Substitutions in a minibinder against a Flavobacterium leucine-rich repeat protein

The binder covered a surface of short strands and loops at the N-terminal end of its target, a leucine-rich repeat domain-containing protein from Flavobacterium psychrophilum. Exposed backbone lay there beside a patch of nonpolar side chains.

Target sequence: TSITIPNSVTSIGEDTFAGCSGLTSVTIPNSVTAIGNSAFRGCTNLNLVNCYITTPLIIDESVFSDVKISKARLNVPAGTEAAYQAAAVWQDFSPISGSLLSNHSFAIESALKIYPNPVSEILNIALQEDLQLEKVNFYNTLGQLIKTTNHSEINVSSFAKGNYFVEIMTNQGKVTKTIIIQ

Starting binder, 69 residues: GARRYAYHAFYLRDGERRQLKAVELTVESERELREARAELRAIFVEVFRQKYGLAPDEVQFVVARLRPQ

The two are predicted to dock like this:
Amino acid sequence: TSITIPNSVTSIGEDTFAGCSGLTSVTIPNSVTAIGNSAFRGCTNLNLVNCYITTPLIIDESVFSDVKISKARLNVPAGTEAAYQAAAVWQDFSPISGSLLSNHSFAIESALKIYPNPVSEILNIALQEDLQLEKVNFYNTLGQLIKTTNHSEINVSSFAKGNYFVEIMTNQGKVTKTIIIQ
Amino acid sequence: GARRYAYHAFYLRDGERRQLKAVELTVESERELREARAELRAIFVEVFRQKYGLAPDEVQFVVARLRPQ
């Protein structure tokens, strides 16, 4: 199970995910300022942590007790890798990669391309290597959901001509683009 | 402005209410609060099933507004 903690969460309490042996990955947003003792204790299958916090939090060693963190990947924001490699507890993850983009929509918008626009048949969504496409939603100008897909090449030839809002959801956040189908 | 909340979970065992640990959240609107509550409910329903074997109707969720910082 992969869990993405909502961007509105500012504190993860003590023991919150303790014993969640089905948890394989967690995404921690940059809004989190505190992680309680033993928050992920016993997450024995946790092998991926995406941490968007730009300055490593000081956390107790119990936070990841019984997690195989020396065999778990920690992805952190670009430019913060050295800080995490020096931070107690966090430094024990292997590998540690500065592969995450800022969760600002501006930064994500720069890391993806959507083309052609206008489009008649195949819409392409190209992502930088460290972004993972999770879901694409198409809305018409009335806000009605027309199509959902997890594919980066999307046949839109059956869509009525006009403007559409394309909501692109990634492992690092979402962005909305406007396209013209003609 | 920003509003701070504690999101708490409770369950009943042998007729007694027991509190699970919770998260703090900050939102700018009622819409954001509703969205956060829905997302957290889905997460904690799965967490409590894994940790305690609880069914969704055996867990209650409460939001309490916190003082501004």

No affinity was measured, and all structures and binding outcomes described here are computed predictions. In the starting model, the binder's third strand formed backbone hydrogen bonds with target Ser8, Thr10, Ser11 and Gly13. Its first helix lay across target Ile3, Pro6, Val9, Thr16, Phe17, Ala18, Cys20 and Gly22. Each candidate was made from, and compared with, the best design so far, called the incumbent.

(1) Once K21Y+R31E was in the sequence, predicted affinity was higher. On the binder's third strand, Lys21 had rested against target Glu14, whereas Tyr21 lay against target Asp15 and Thr16. The aromatic ring may have covered this loop better than a flexible lysine. Binder position 31, in the first helix, made no lasting target contact as arginine or glutamate. Neither substitution could be credited alone, and both were carried forward.

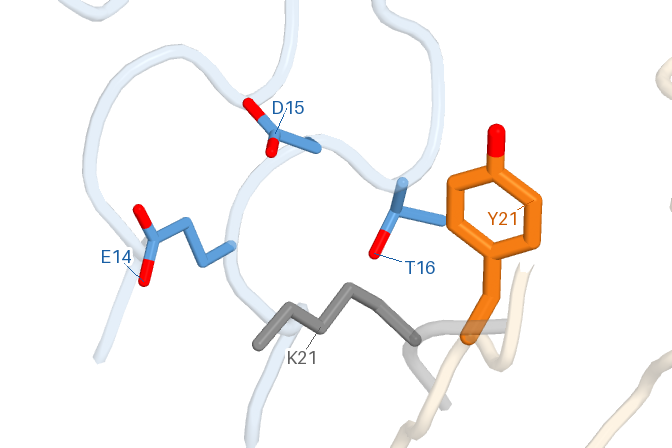
K21Y beside target Glu14, Asp15 and Thr16, with the old side chain gray, the new one orange and the target residues blue. Here and below, any dashes link polar atoms that lie close in one sampled model; only those that persist from model to model count as bonds in the text.

(2) The predicted change in binding for V27Q was a large decrease. Binder Val27, in the third strand, had only grazed target Ser8, yet the glutamine variant could not be placed on the target with confidence. So small a contact did not explain the loss. Valine's preference for strands may have helped hold the binder in shape, and it was retained.

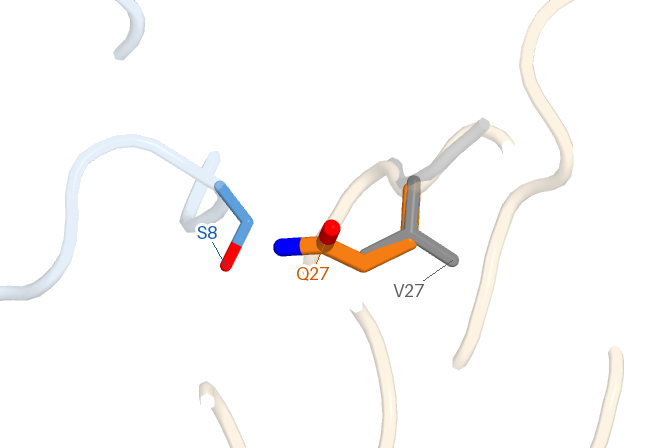
V27Q near target Ser8, with the variant laid onto the earlier design's pose.

(3) With L40E+K51P in place, the binder was predicted to fall far short of the incumbent. Both positions lay in its first helix. Leu40 had packed against target Pro6 and Val9, while Lys51 had touched target Ala18 and Cys20 and hydrogen-bonded to the Ala18 backbone. The variant yielded no reliable pose and was discarded. A charge facing nonpolar residues and a proline in a helix were both plausible causes, but their effects could not be separated.

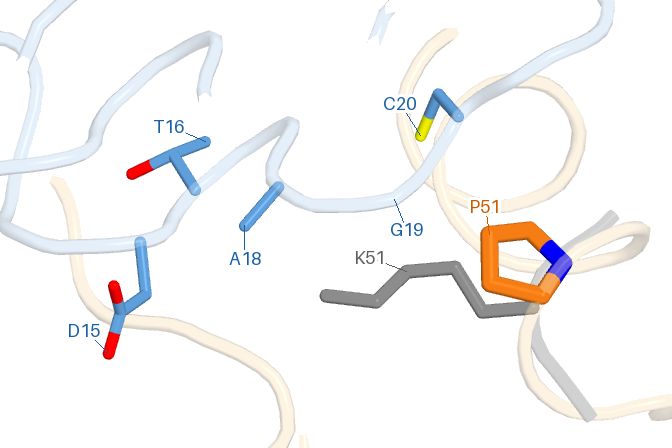
K51P near target Asp15, Thr16, Ala18, Gly19 and Cys20, with the variant laid onto the earlier design's pose.

(4) In the V23I variant, the modelled interaction with the target was weakened. Valine and isoleucine at this position in the binder's third strand both packed against target Val9, so the contacts offered no clear explanation. Isoleucine's extra carbon may have crowded a space that valine already filled. Val23 stayed.

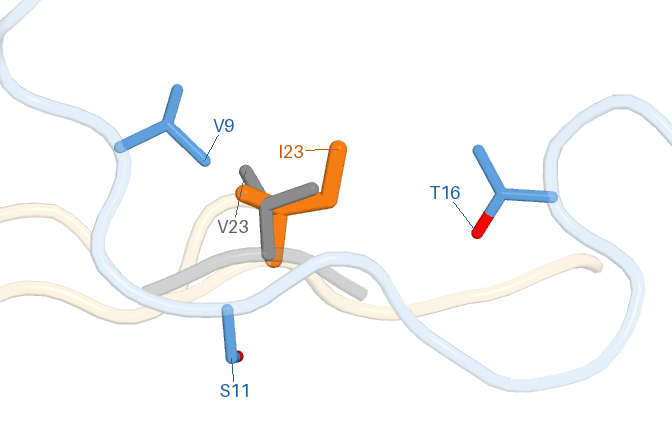
V23I near target Val9, Ser11 and Thr16, with the old binder laid onto the new pose.

(5) Once Y21L was introduced, the expected affinity rose. Binder Leu21 lay against target Asp15 and Thr16, as the tyrosine had, and binder Gln50 gained a hydrogen bond to the backbone of target Leu23. An aromatic ring was evidently unnecessary, and the smaller nonpolar side chain may have let the binder settle more closely. This candidate became the incumbent.

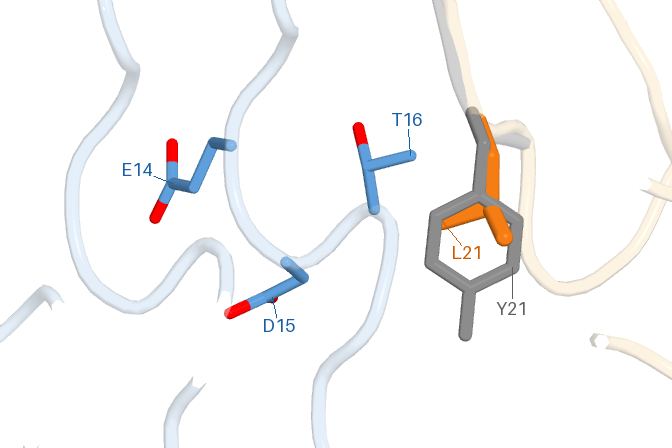
Y21L beside target Glu14, Asp15 and Thr16, with the old binder laid onto the new pose.

(6) For L25R, the computed effect on binding was a steep decline. Leu25, in the binder's third strand, had packed against target Val9, whereas arginine touched and hydrogen-bonded to target Ser8. Meanwhile, binder Thr26 lost its backbone bond to Ser8, Glu24 lost its packing on target Ser11, and Leu21 parted from target Asp15. The new polar contact apparently did not make up for a loosened strand, and leucine was kept.

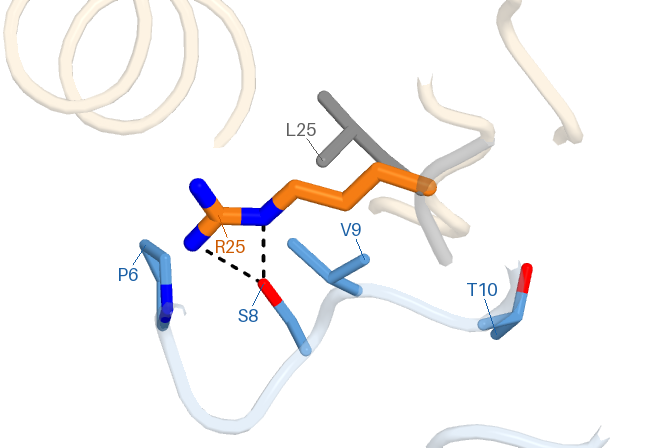
L25R near target Pro6, Ser8, Val9 and Thr10.

(7) Carrying E28K+K51W, the binder performed far worse than the incumbent in the prediction. Its loop position 28 had no persistent target contact before or after. In the incumbent, Lys51 hydrogen-bonded to the backbones of target Asp15 and Ala18. Tryptophan lost both bonds and lay against target Thr1, Cys20, Gly22 and Leu23 in a shifted pose. Binder Ala22 and Thr26 gained hydrogen bonds to target Thr16 and Thr10, respectively, but binder Leu21, Ile43 and Phe44 lost their packing on target Asp15, Phe17 and Thr16. The bulky ring may have displaced the helix, although the charge reversal could also have contributed. Neither substitution was kept.

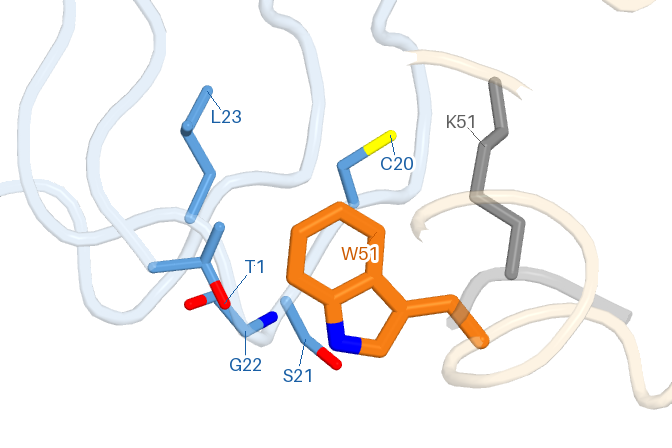
K51W near target Thr1, Cys20, Ser21, Gly22 and Leu23, with the old binder laid onto the new pose.

(8) In the L20P variant, the predicted interaction was strengthened. Neither residue at this loop position, just before the binder's third strand, made steady contact with the target. Elsewhere, binder Glu46 gained a hydrogen bond to target Thr1, and binder Leu25 moved from target Val9 to Ser8. Proline restricts backbone motion, so it may have acted indirectly by steadying the entry into the strand. It was carried forward.

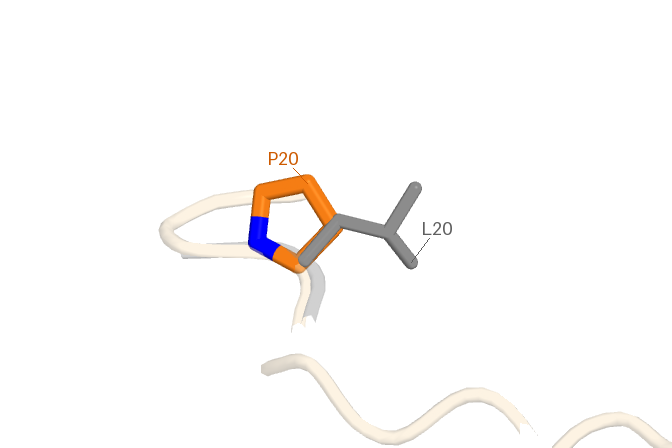
L20P, with no target residue close enough to be drawn.

(9) Once L21P was present, predicted affinity was much lower. Binder Leu21 had covered target Asp15 and Thr16, but proline lay against Gly13 and Glu14. Backbone hydrogen bonds were lost between binder Ala22 and target Gly13 and between binder Glu24 and target Thr10, as was the bond from binder Gln50 to target Leu23. The rigid ring that suited the preceding loop probably distorted the strand itself. The incumbent stood.

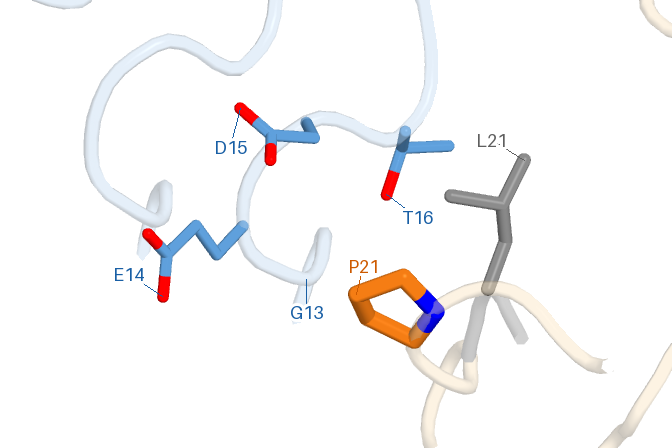
L21P beside target Gly13, Glu14, Asp15 and Thr16.

(10) The modelled change in binding for L21E was a sharp drop. Glutamate only brushed target Glu14, Asp15 and Thr16, giving up the packing that leucine had provided. Repulsion from the two acidic target residues was a likely cause. Together with the tyrosine and proline variants, this suggested that binder position 21 favored an uncharged side chain compatible with a strand. Leu21 remained.

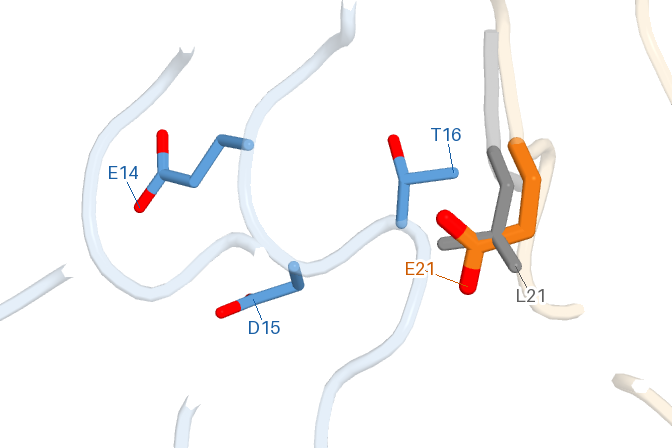
L21E beside target Glu14, Asp15 and Thr16.

(11) With K51L in place, the binder was expected to trail the incumbent by a wide margin. Leucine touched only target Gly19 and could not replace lysine's hydrogen bonds to the Asp15 and Ala18 backbones. Binder Glu46 also lost its hold on target Thr1, and binder Leu25 returned from target Ser8 to Val9. This single substitution suggested that the helix needed a polar tip here to engage the target loop, and lysine was retained.

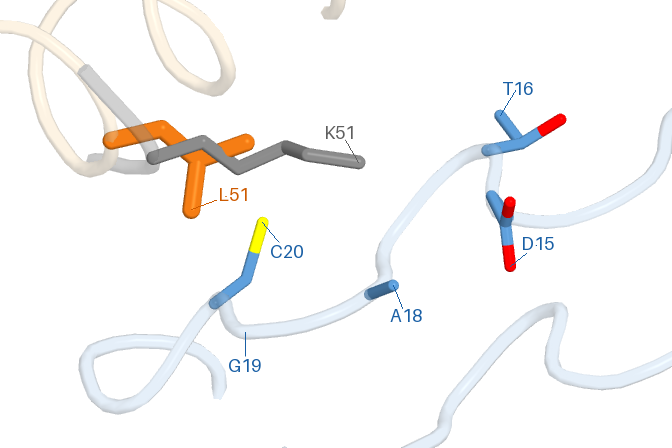
K51L near target Asp15, Thr16, Ala18, Gly19 and Cys20.

(12) In the K51R variant, the computed interaction was weakened. Arginine kept the bonds to the backbones of target Asp15 and Ala18 and added one to Thr16, but no longer packed against Cys20. Binder Glu46 lost contact with target Thr1, and binder Gln50 lost its bond to target Leu23. Preserving a charged hydrogen-bond donor probably limited the damage relative to leucine, while the broader tip may have unsettled neighboring contacts. Lys51 stayed.

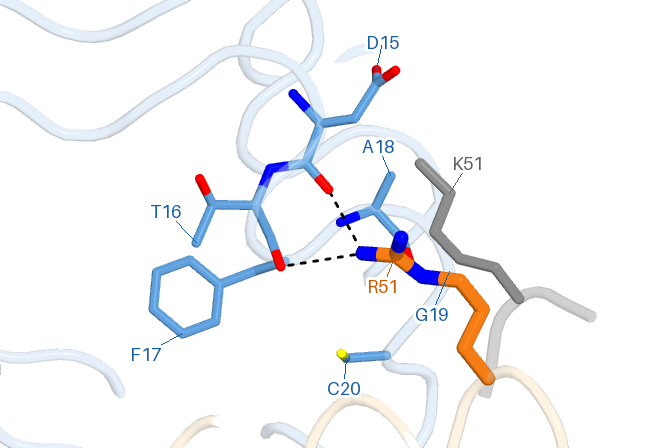
K51R near target Asp15, Thr16, Phe17, Ala18, Gly19 and Cys20.

(13) Once E24R+L25H entered the sequence, expected affinity fell steeply. In the binder's third strand, Arg24 preserved the backbone bonds to target Thr10 and Ser11 but lost glutamate's packing on Ser11. His25 touched target Val9 as well as Ser8. These modest changes did not account for so large a decline. Histidine's polarity may have been unsuitable, as arginine's seemed to be at position 25, but neither substitution was isolated and both were dropped.

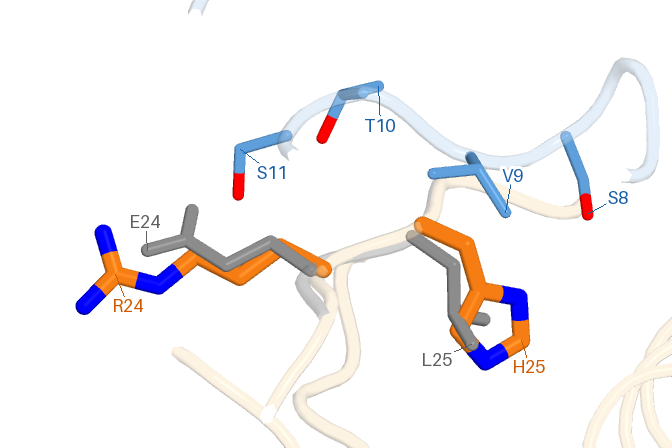
E24R+L25H near target Ser8, Val9, Thr10 and Ser11.

(14) For F44Y, the predicted effect on binding was a large loss. Tyr44, in the binder's first helix, still packed against target Thr16, but binder Leu21 lost contact with target Asp15. The contacts alone hardly explained the size of the effect. The added hydroxyl may have lacked room or a hydrogen-bonding partner, and phenylalanine was kept.

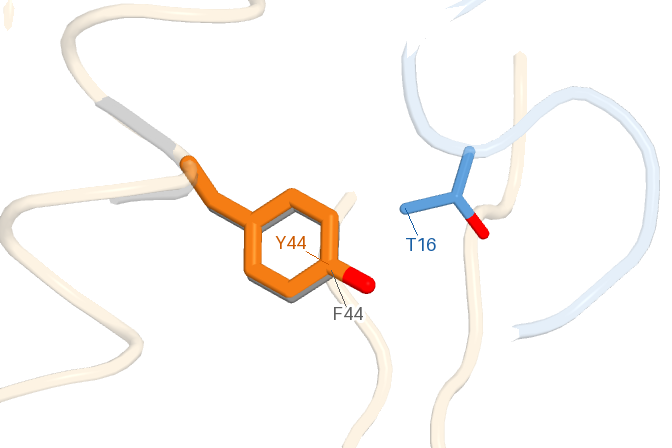
F44Y beside target Thr16, with the old binder laid onto the new pose.

(15) With E46K in place, the binder underperformed the incumbent in the model. Glu46, in its first helix, had touched and hydrogen-bonded to target Thr1, whereas lysine merely skimmed Thr1 and Ser2. Binder Gln50 also lost its packing on target Cys20 and its bond to Leu23. A carboxylate can accept a hydrogen bond from threonine or a chain's amino terminus, which lysine's charged tip cannot, and this probably explained the preference. Glu46 was retained.

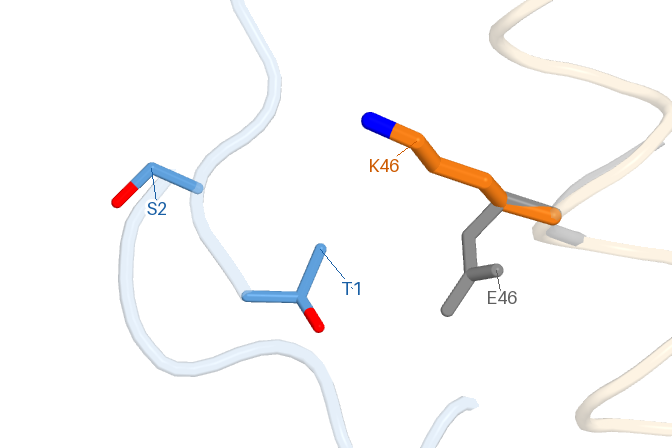
E46K near target Thr1 and Ser2.

The best design overall was candidate 8, which differed from the start by L20P+K21L+R31E. It was predicted to bind far better than the starting binder, with a confidently modelled interface.

Final binder: GARRYAYHAFYLRDGERRQPLAVELTVESEEELREARAELRAIFVEVFRQKYGLAPDEVQFVVARLRPQ

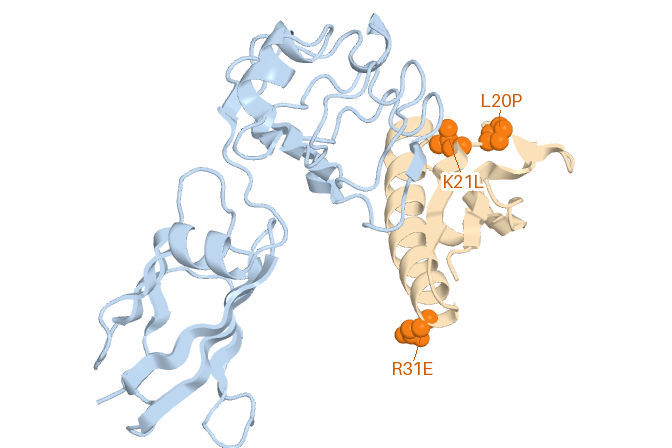
The final complex, with the target pale blue, the binder pale orange and the side chains that differ from the start shown as orange spheres.

For this target, the predictions favored a binder strand whose positions 22, 24 and 26 paired with the backbone of target Gly13, Ser11, Thr10 and Ser8. Along that strand, they favored nonpolar side chains: leucine at 21 against target Asp15 and Thr16, a compact valine at 23 against Val9, leucine at 25 and valine at 27. Proline helped at loop position 20.

On the binder's helix, Leu40, Ile43, Phe44 and Val47 supplied nonpolar packing, although only Phe44 was tested alone. Polar residues secured the edge of this patch: Glu46 at target Thr1, Gln50 at the Gly22 and Leu23 backbones, and Lys51 at the Asp15 and Ala18 backbones. The predictions disfavored proline or an acid at 21, extra bulk at 23, arginine at 25, glutamine at 27, a hydroxyl at 44, charge reversal at 46 and every replacement tried for Lys51. New hydrogen bonds did not improve predicted binding when they came at the cost of the existing strand pairing or helix contacts.